Client: The surface my binder covers is mostly helical, a hydrophobic patch bordered by acidic side chains. It belongs to a LuxR-family two-component transcriptional response regulator from Sphingomonadaceae.

The target is: MTAKKLNILIVDDEPLARNRLQTLCNQMECVNHVDMASGGVEALALIEETVPNILLLDVDMPDITGMDVANHCREMESPPEIIFTTAHSKYAVQAFRLEATDYLLKPVKQALLKEALGRVIAKPGAKSSSVDHRLWVQDGAGAIQIRTADIERIEADRDYMRICLEGRSYLVHEPMGSLIARLPKDMFIRIHRSTAIRANFIKEIRRERRRQFVVLKNGCSYSIGPSYVPLVTGMSIP

My starting minibinder, 70 residues long, is: SRFIDYLLSLSPRSLFDLVRRSIERRRRSRGRDPRRRRIYLAFLRRLMRAFAARHGGRYADDRRDIFRDA

Consultant: Every structure and binding outcome here comes from computation, with nothing measured. Each trial is compared with the working design, meaning the best one so far.

Client: The first swap is R21Q. In the binder's second helix, Arg21 lies against target Asp63 and forms a salt bridge with it. Is binding impaired?

Consultant: Yes, severely, the prediction says. The binder has no dependable placement on the target. Glutamine is shorter and uncharged, so losing the salt bridge is the likely cause.

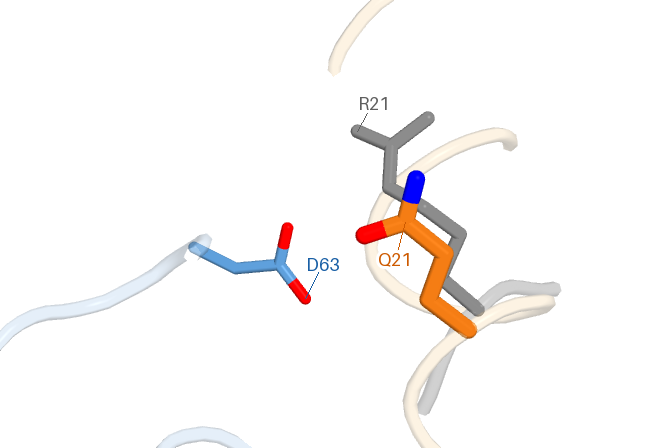
R21Q beside target Asp63, with the old side chain gray, the new one orange and the target's residues blue. Each close-up shows one of several predicted models, with close polar atoms joined by dashes; the text follows the consensus of the predictions, so the two can differ.

Client: Binder Phe3, in the first helix, touches target Leu44, Ile47, Glu48, His72 and Met76. Binder Ile39, in the third, touches target Ala45, Leu46 and Glu49. Does it bind better with F3V and I39N?

Consultant: No, predicted binding is far worse, and no clear bound arrangement emerges. Both swaps remove hydrophobic surface, so either or both could be responsible.

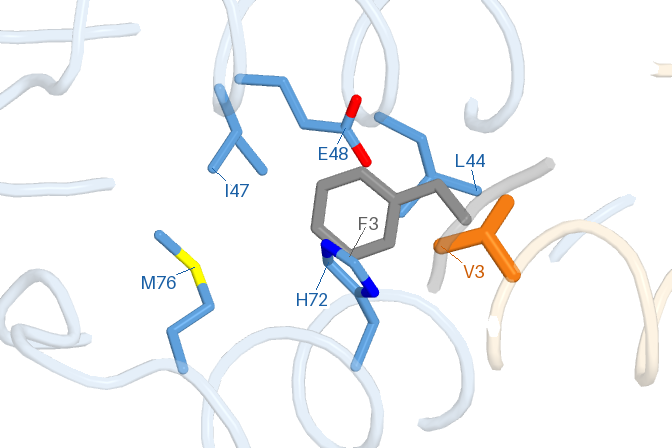
F3V with target Leu44, Ile47, Glu48, His72 and Met76.

Client: Binder Tyr6, in the first helix, lies against target Leu44 and His72. Is Y6A a help, a hindrance or neither?

Consultant: A major predicted hindrance, leaving the binder's position uncertain. Alanine probably cannot cover the surface that the ring does.

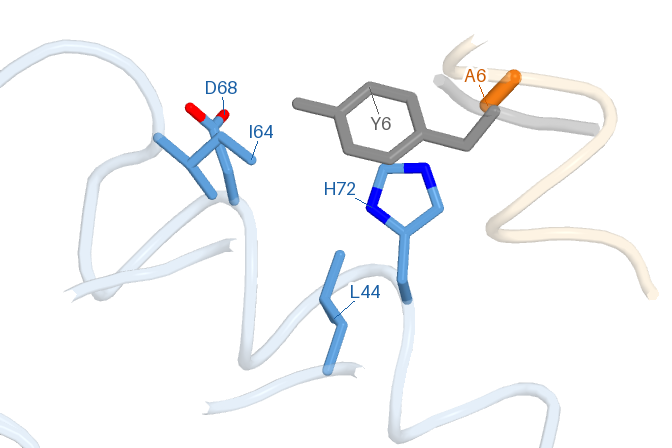
Y6A laid onto the earlier design's pose, with target Leu44, Ile64, Asp68 and His72.

Client: Next door, binder Leu7 rests against target Leu44. Does L7Y bring stronger binding than the working design's?

Consultant: No, modelled binding weakens. Tyrosine meets target Val41 and Ile64 instead. Binder Arg35 gains a hydrogen bond to target His33, but binder Phe3 loses target Met76 and binder Tyr6 loses target Leu44. The bulkier side chain probably unsettles its neighbours.

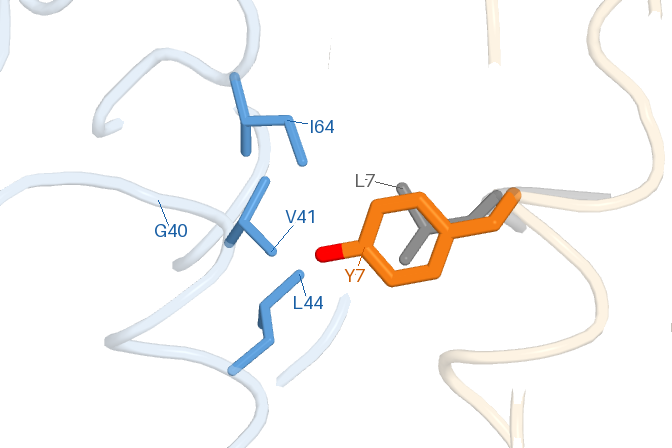
L7Y with target Gly40, Val41, Leu44 and Ile64, the old binder laid onto the new pose.

Client: Y6Q replaces the binder ring that touches target Leu44 and His72. Should I expect it to leave binding intact, or change it?

Consultant: Expect a large change for the worse, with no reliable complex. Glutamine is longer than alanine, but its polar amide seems no substitute for a ring.

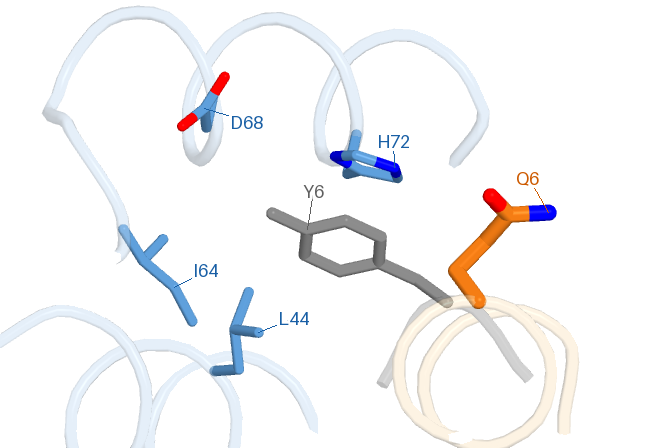
Y6Q laid onto the earlier design's pose, with target Leu44, Ile64, Asp68 and His72.

Client: Y6F takes the hydroxyl off that same tyrosine, beside target Leu44 and His72. Is binding impaired?

Consultant: Not at all; it is predicted to improve, and Y6F enters the working design. Phenylalanine keeps both contacts, and binder Arg36 now touches target Met36. The ring appears to be what matters, and this spot may prefer it without a polar tip.

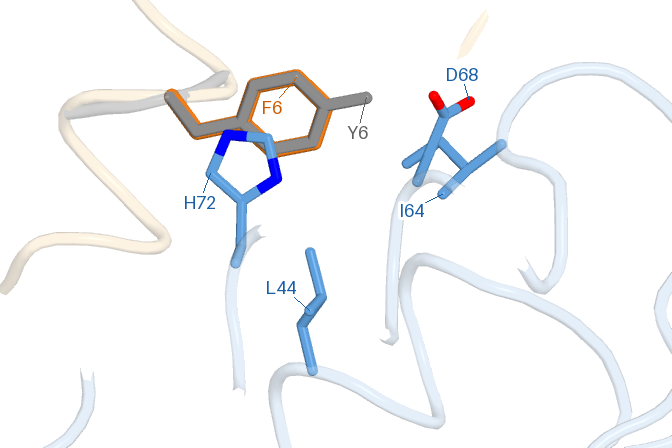
Y6F with target Leu44, Ile64, Asp68 and His72, the old binder laid onto the new pose.

Client: Binder Arg21 pairs with target Asp63, while binder Phe43, in the third helix, covers target Val41, Leu44 and Ala45. Is binding better with R21F and F43V?

Consultant: No, it is computed to be much worse, without a trustworthy placement. One swap removes a salt bridge and the other shrinks a hydrophobic side chain, and this trial cannot divide the blame.

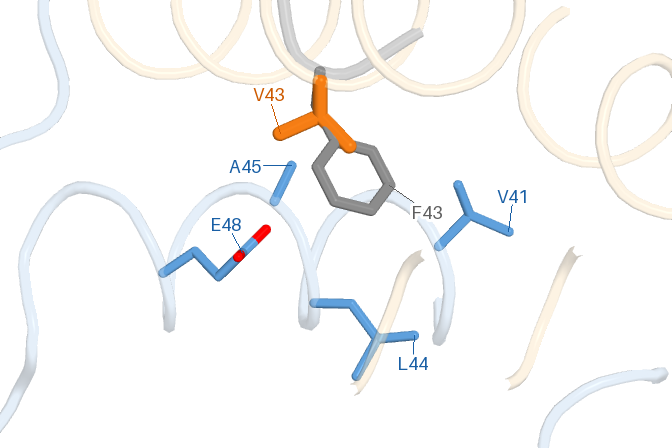
F43V laid onto the earlier design's pose, with target Val41, Leu44, Ala45 and Glu48.

Client: R21Q comes up again, now with Phe6 in the binder and Arg21 still paired with target Asp63. What is your verdict?

Consultant: Again a severe hindrance in the prediction, and the binder finds no definite seat. The phenylalanine apparently cannot compensate for the missing charge.

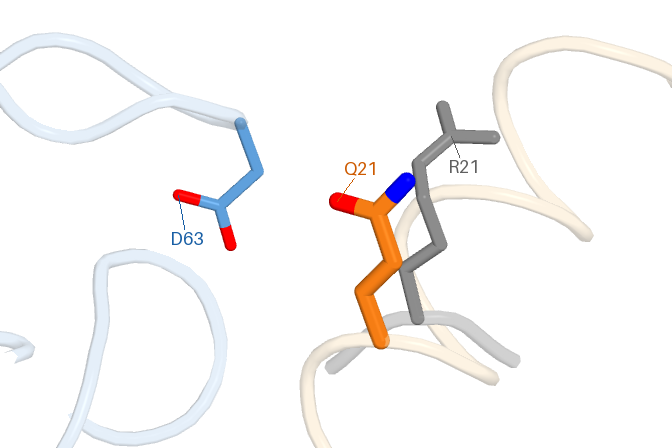
R21Q with target Asp63.

Client: Binder Leu18, in the second helix, contacts target Val41, Asp63 and Ile64. Does L18I bring about stronger binding?

Consultant: Yes, stronger binding is predicted, so L18I is carried forward. Isoleucine keeps target Asp63 and Ile64 but leaves Val41. Binder Phe6 gains target Asp68, and binder Leu7 gains target Ile64. Binder Arg36 loses target Met36, and binder Arg21 retains only its salt bridge to target Asp63. The different branching may let the first helix settle closer.

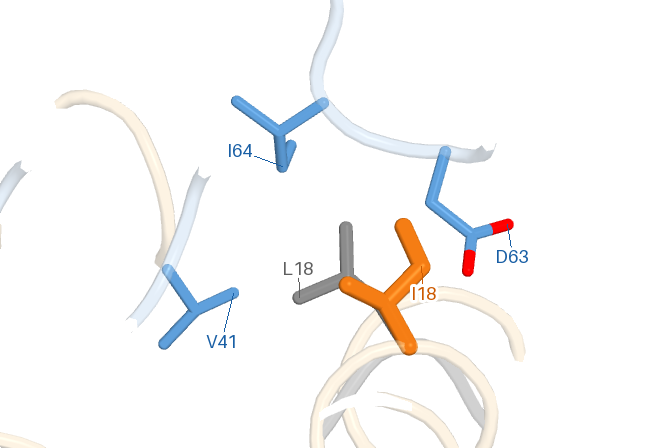
L18I with target Val41, Asp63 and Ile64, the old binder laid onto the new pose.

Client: A turn further along, binder Ser22 sits against target Val41. Should S22N leave binding intact, or change it?

Consultant: Change it, greatly for the worse, according to the prediction. Asparagine still touches target Val41 and hydrogen-bonds to the backbone of target Glu42, while binder Tyr40 also reaches that valine. These contacts don't explain the drop; perhaps the position needs a small residue.

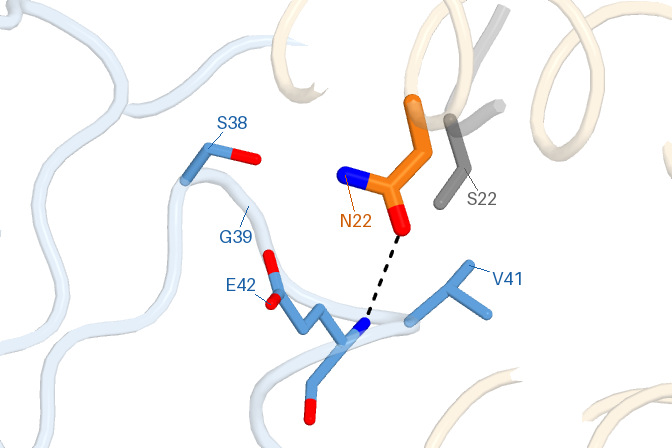
S22N with target Ser38, Gly39, Val41 and Glu42.

Client: At the binder's tip, Ser1 hydrogen-bonds to target Glu48. Binder Arg25, in the second helix, touches target Ser38 and forms a salt bridge with target Asp63. Is binding impaired by S1R with R25Q?

Consultant: No, modelled binding is preserved, though neither swap is kept. Binder Arg1 bonds to target Glu48 through its own backbone, and binder Gln25 touches target Ser38 and hydrogen-bonds to its backbone. That may offset the lost salt bridge.

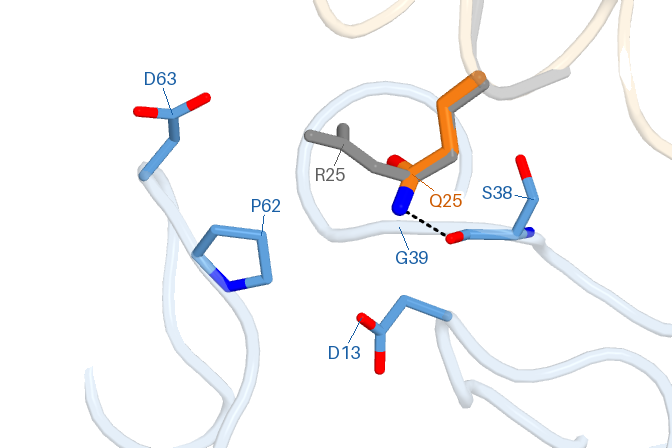
R25Q with target Asp13, Ser38, Gly39, Pro62 and Asp63.

Client: Binder Arg2, in the first helix, leans on target Glu75. Binder Ser29, in the second, hydrogen-bonds to target Arg18. Does the binder do better with R2I and S29T?

Consultant: Yes, predicted binding is better, and both join the working design. Isoleucine touches target Glu75 and Met76, threonine keeps the bond to target Arg18, and binder Phe3 gains target Cys73. Extra hydrophobic contact is a plausible reason, but neither swap is tested alone.

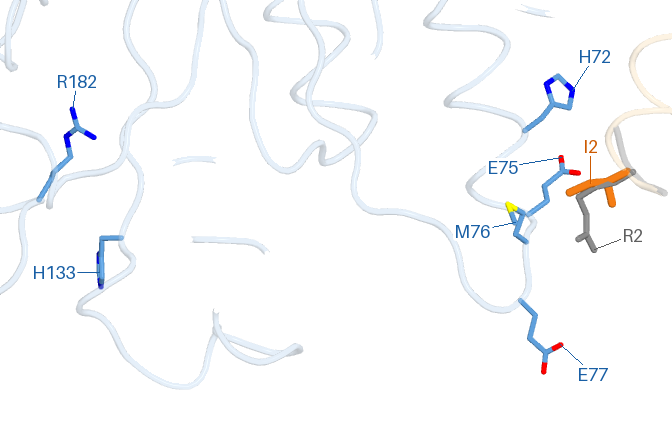
R2I with target His72, Glu75, Met76, Glu77, His133 and Arg182.

Client: Binder Phe6 now touches target Leu44, Ile64, Asp68 and His72. Binder Asp33, in a loop, sits near the like charge of target Asp35. Are F6W and D33H together a help, a hindrance or neither?

Consultant: A hindrance, as computed. Tryptophan keeps those contacts and hydrogen-bonds to target His72, while binder His33 has no lasting partner. Binder Arg36 touches target Met36 and bonds to its backbone, but binder Leu7 loses target Ile64. The larger ring may crowd its neighbour, although D33H could also be responsible.

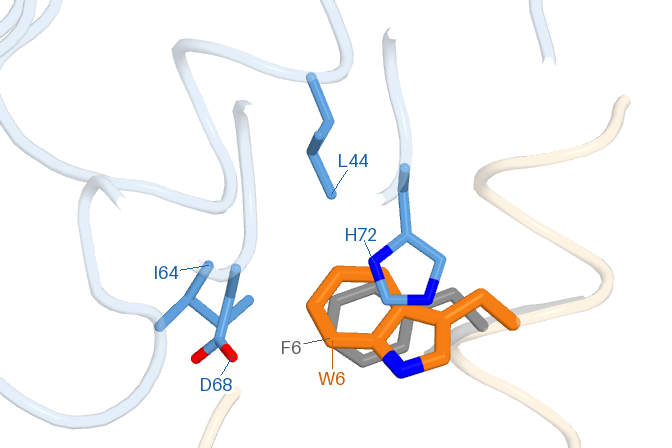
F6W with target Leu44, Ile64, Asp68 and His72.

Client: Binder Arg25 currently touches target Asp13 and Ser38 and pairs with target Asp63. Does R25Q alone give stronger binding?

Consultant: No; predicted binding matches the working design, which keeps arginine. Glutamine stays against target Ser38 and hydrogen-bonds to the backbones of target Asp13 and Ser38, probably a fair exchange for the salt bridge.

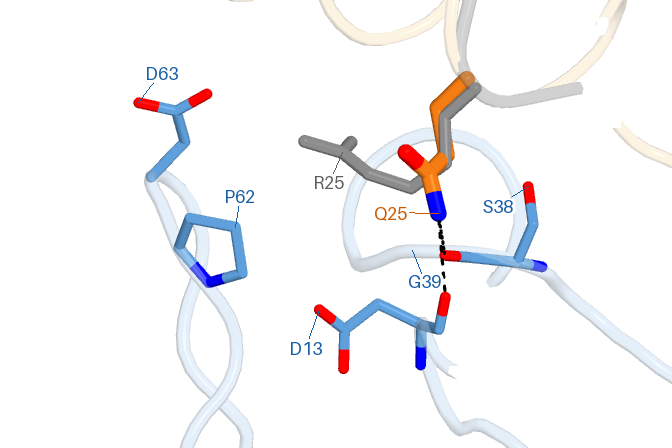
R25Q with target Asp13, Ser38, Gly39, Pro62 and Asp63.

Client: Binder Phe3 lies among target Leu44, Ile47, Glu48, His72, Cys73 and Met76. Should I expect F3H to change binding?

Consultant: Expect it to stay about intact, and the swap is not adopted. Histidine touches target Glu48, His72 and Met76, with a hydrogen bond to that His72. Binder Ile2 shifts from target Glu75 to His72, and binder Arg36 gains target Met36, while binder Phe6 and Leu7 lose target Asp68 and Ile64 respectively. The new bond may balance the reduced packing.

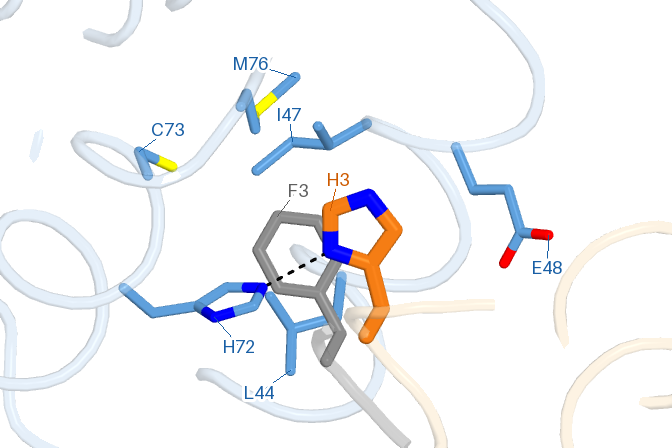
F3H with target Leu44, Ile47, Glu48, His72, Cys73 and Met76.

Client: Binder Phe43 now rests on target Leu44, Ala45 and Glu48. Is binding impaired by F43H?

Consultant: Yes, heavily impaired in the model. Histidine keeps target Ala45 and Glu48 and hydrogen-bonds to target Glu49, but leaves Leu44. Binder Phe3 trades target Ile47 and Glu48 for Val41 and Ala45, and binder Ile2 leaves target Glu75 as its backbone bonds to target Glu48. That suggests the hydrophobic ring at binder position 43 also helps hold the first helix in place.

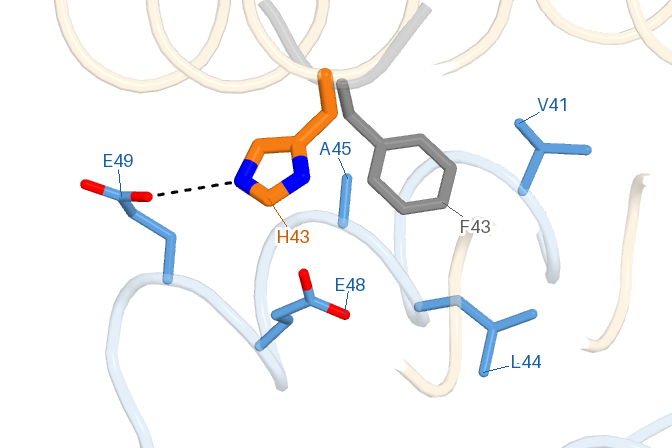
F43H with target Val41, Leu44, Ala45, Glu48 and Glu49.

Client: Back at binder Phe6, against target Leu44, Ile64, Asp68 and His72, is binding better with F6L?

Consultant: No, it is predicted to be far worse, with no convincing bound structure. Leucine is hydrophobic too, so the site probably needs the broad, flat shape of a ring.

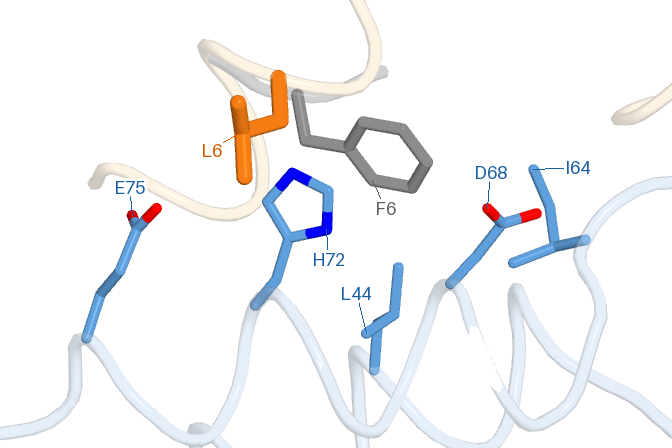
F6L laid onto the earlier design's pose, with target Leu44, Ile64, Asp68, His72 and Glu75.

Client: Binder Arg36, in the third helix, forms a salt bridge with target Asp35 and touches target Leu46. Could you give me your verdict on R36K?

Consultant: Neither help nor hindrance, by the prediction, so arginine stays. Lysine keeps target Leu46 and replaces the salt bridge with a hydrogen bond to the backbone of target Met36, seemingly an even trade.

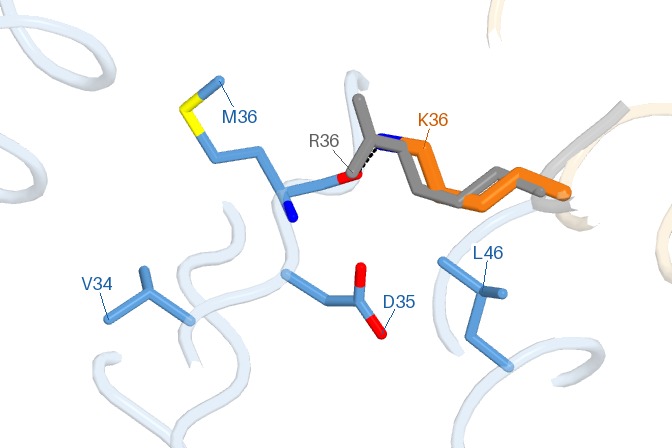
R36K with target Val34, Asp35, Met36 and Leu46.

Client: Which design is best overall?

Consultant: The one carrying R2I, Y6F, L18I and S29T. It is predicted to bind far better than the start, and its interface is modelled with confidence.

Its sequence is: SIFIDFLLSLSPRSLFDIVRRSIERRRRTRGRDPRRRRIYLAFLRRLMRAFAARHGGRYADDRRDIFRDA

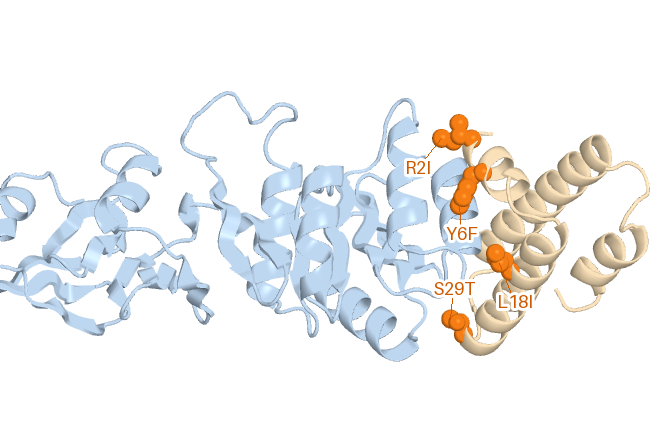
The whole final complex, target pale blue and binder pale orange, with the side chains that differ from the start as orange spheres.

Client: So what does this target want from a binder?

Consultant: The predictions favor hydrophobic cover over target Leu44, Ile64, His72 and Met76. At binder position 6 they prefer phenylalanine, ahead of tyrosine, and at 43 phenylalanine over histidine. Binder position 3 accepts either phenylalanine or histidine. Leucine suits binder position 7 and isoleucine 18, while Ile2 and Thr29 are favored as a pair.

Along the acidic border, they favor binder Arg21 opposite target Asp63. Binder position 25 tolerates glutamine, and 36 lysine. Binder Arg26, Arg35 and Arg46 also form salt bridges, but their importance is untested.

In the binder, they argue against alanine, glutamine or leucine at 6, tyrosine at 7, glutamine at 21, asparagine at 22 and histidine at 43. F3V with I39N, R21F with F43V, and F6W with D33H are disfavored as pairs. An added hydrogen bond is no guarantee here, since several designs gain one and are still predicted to bind worse.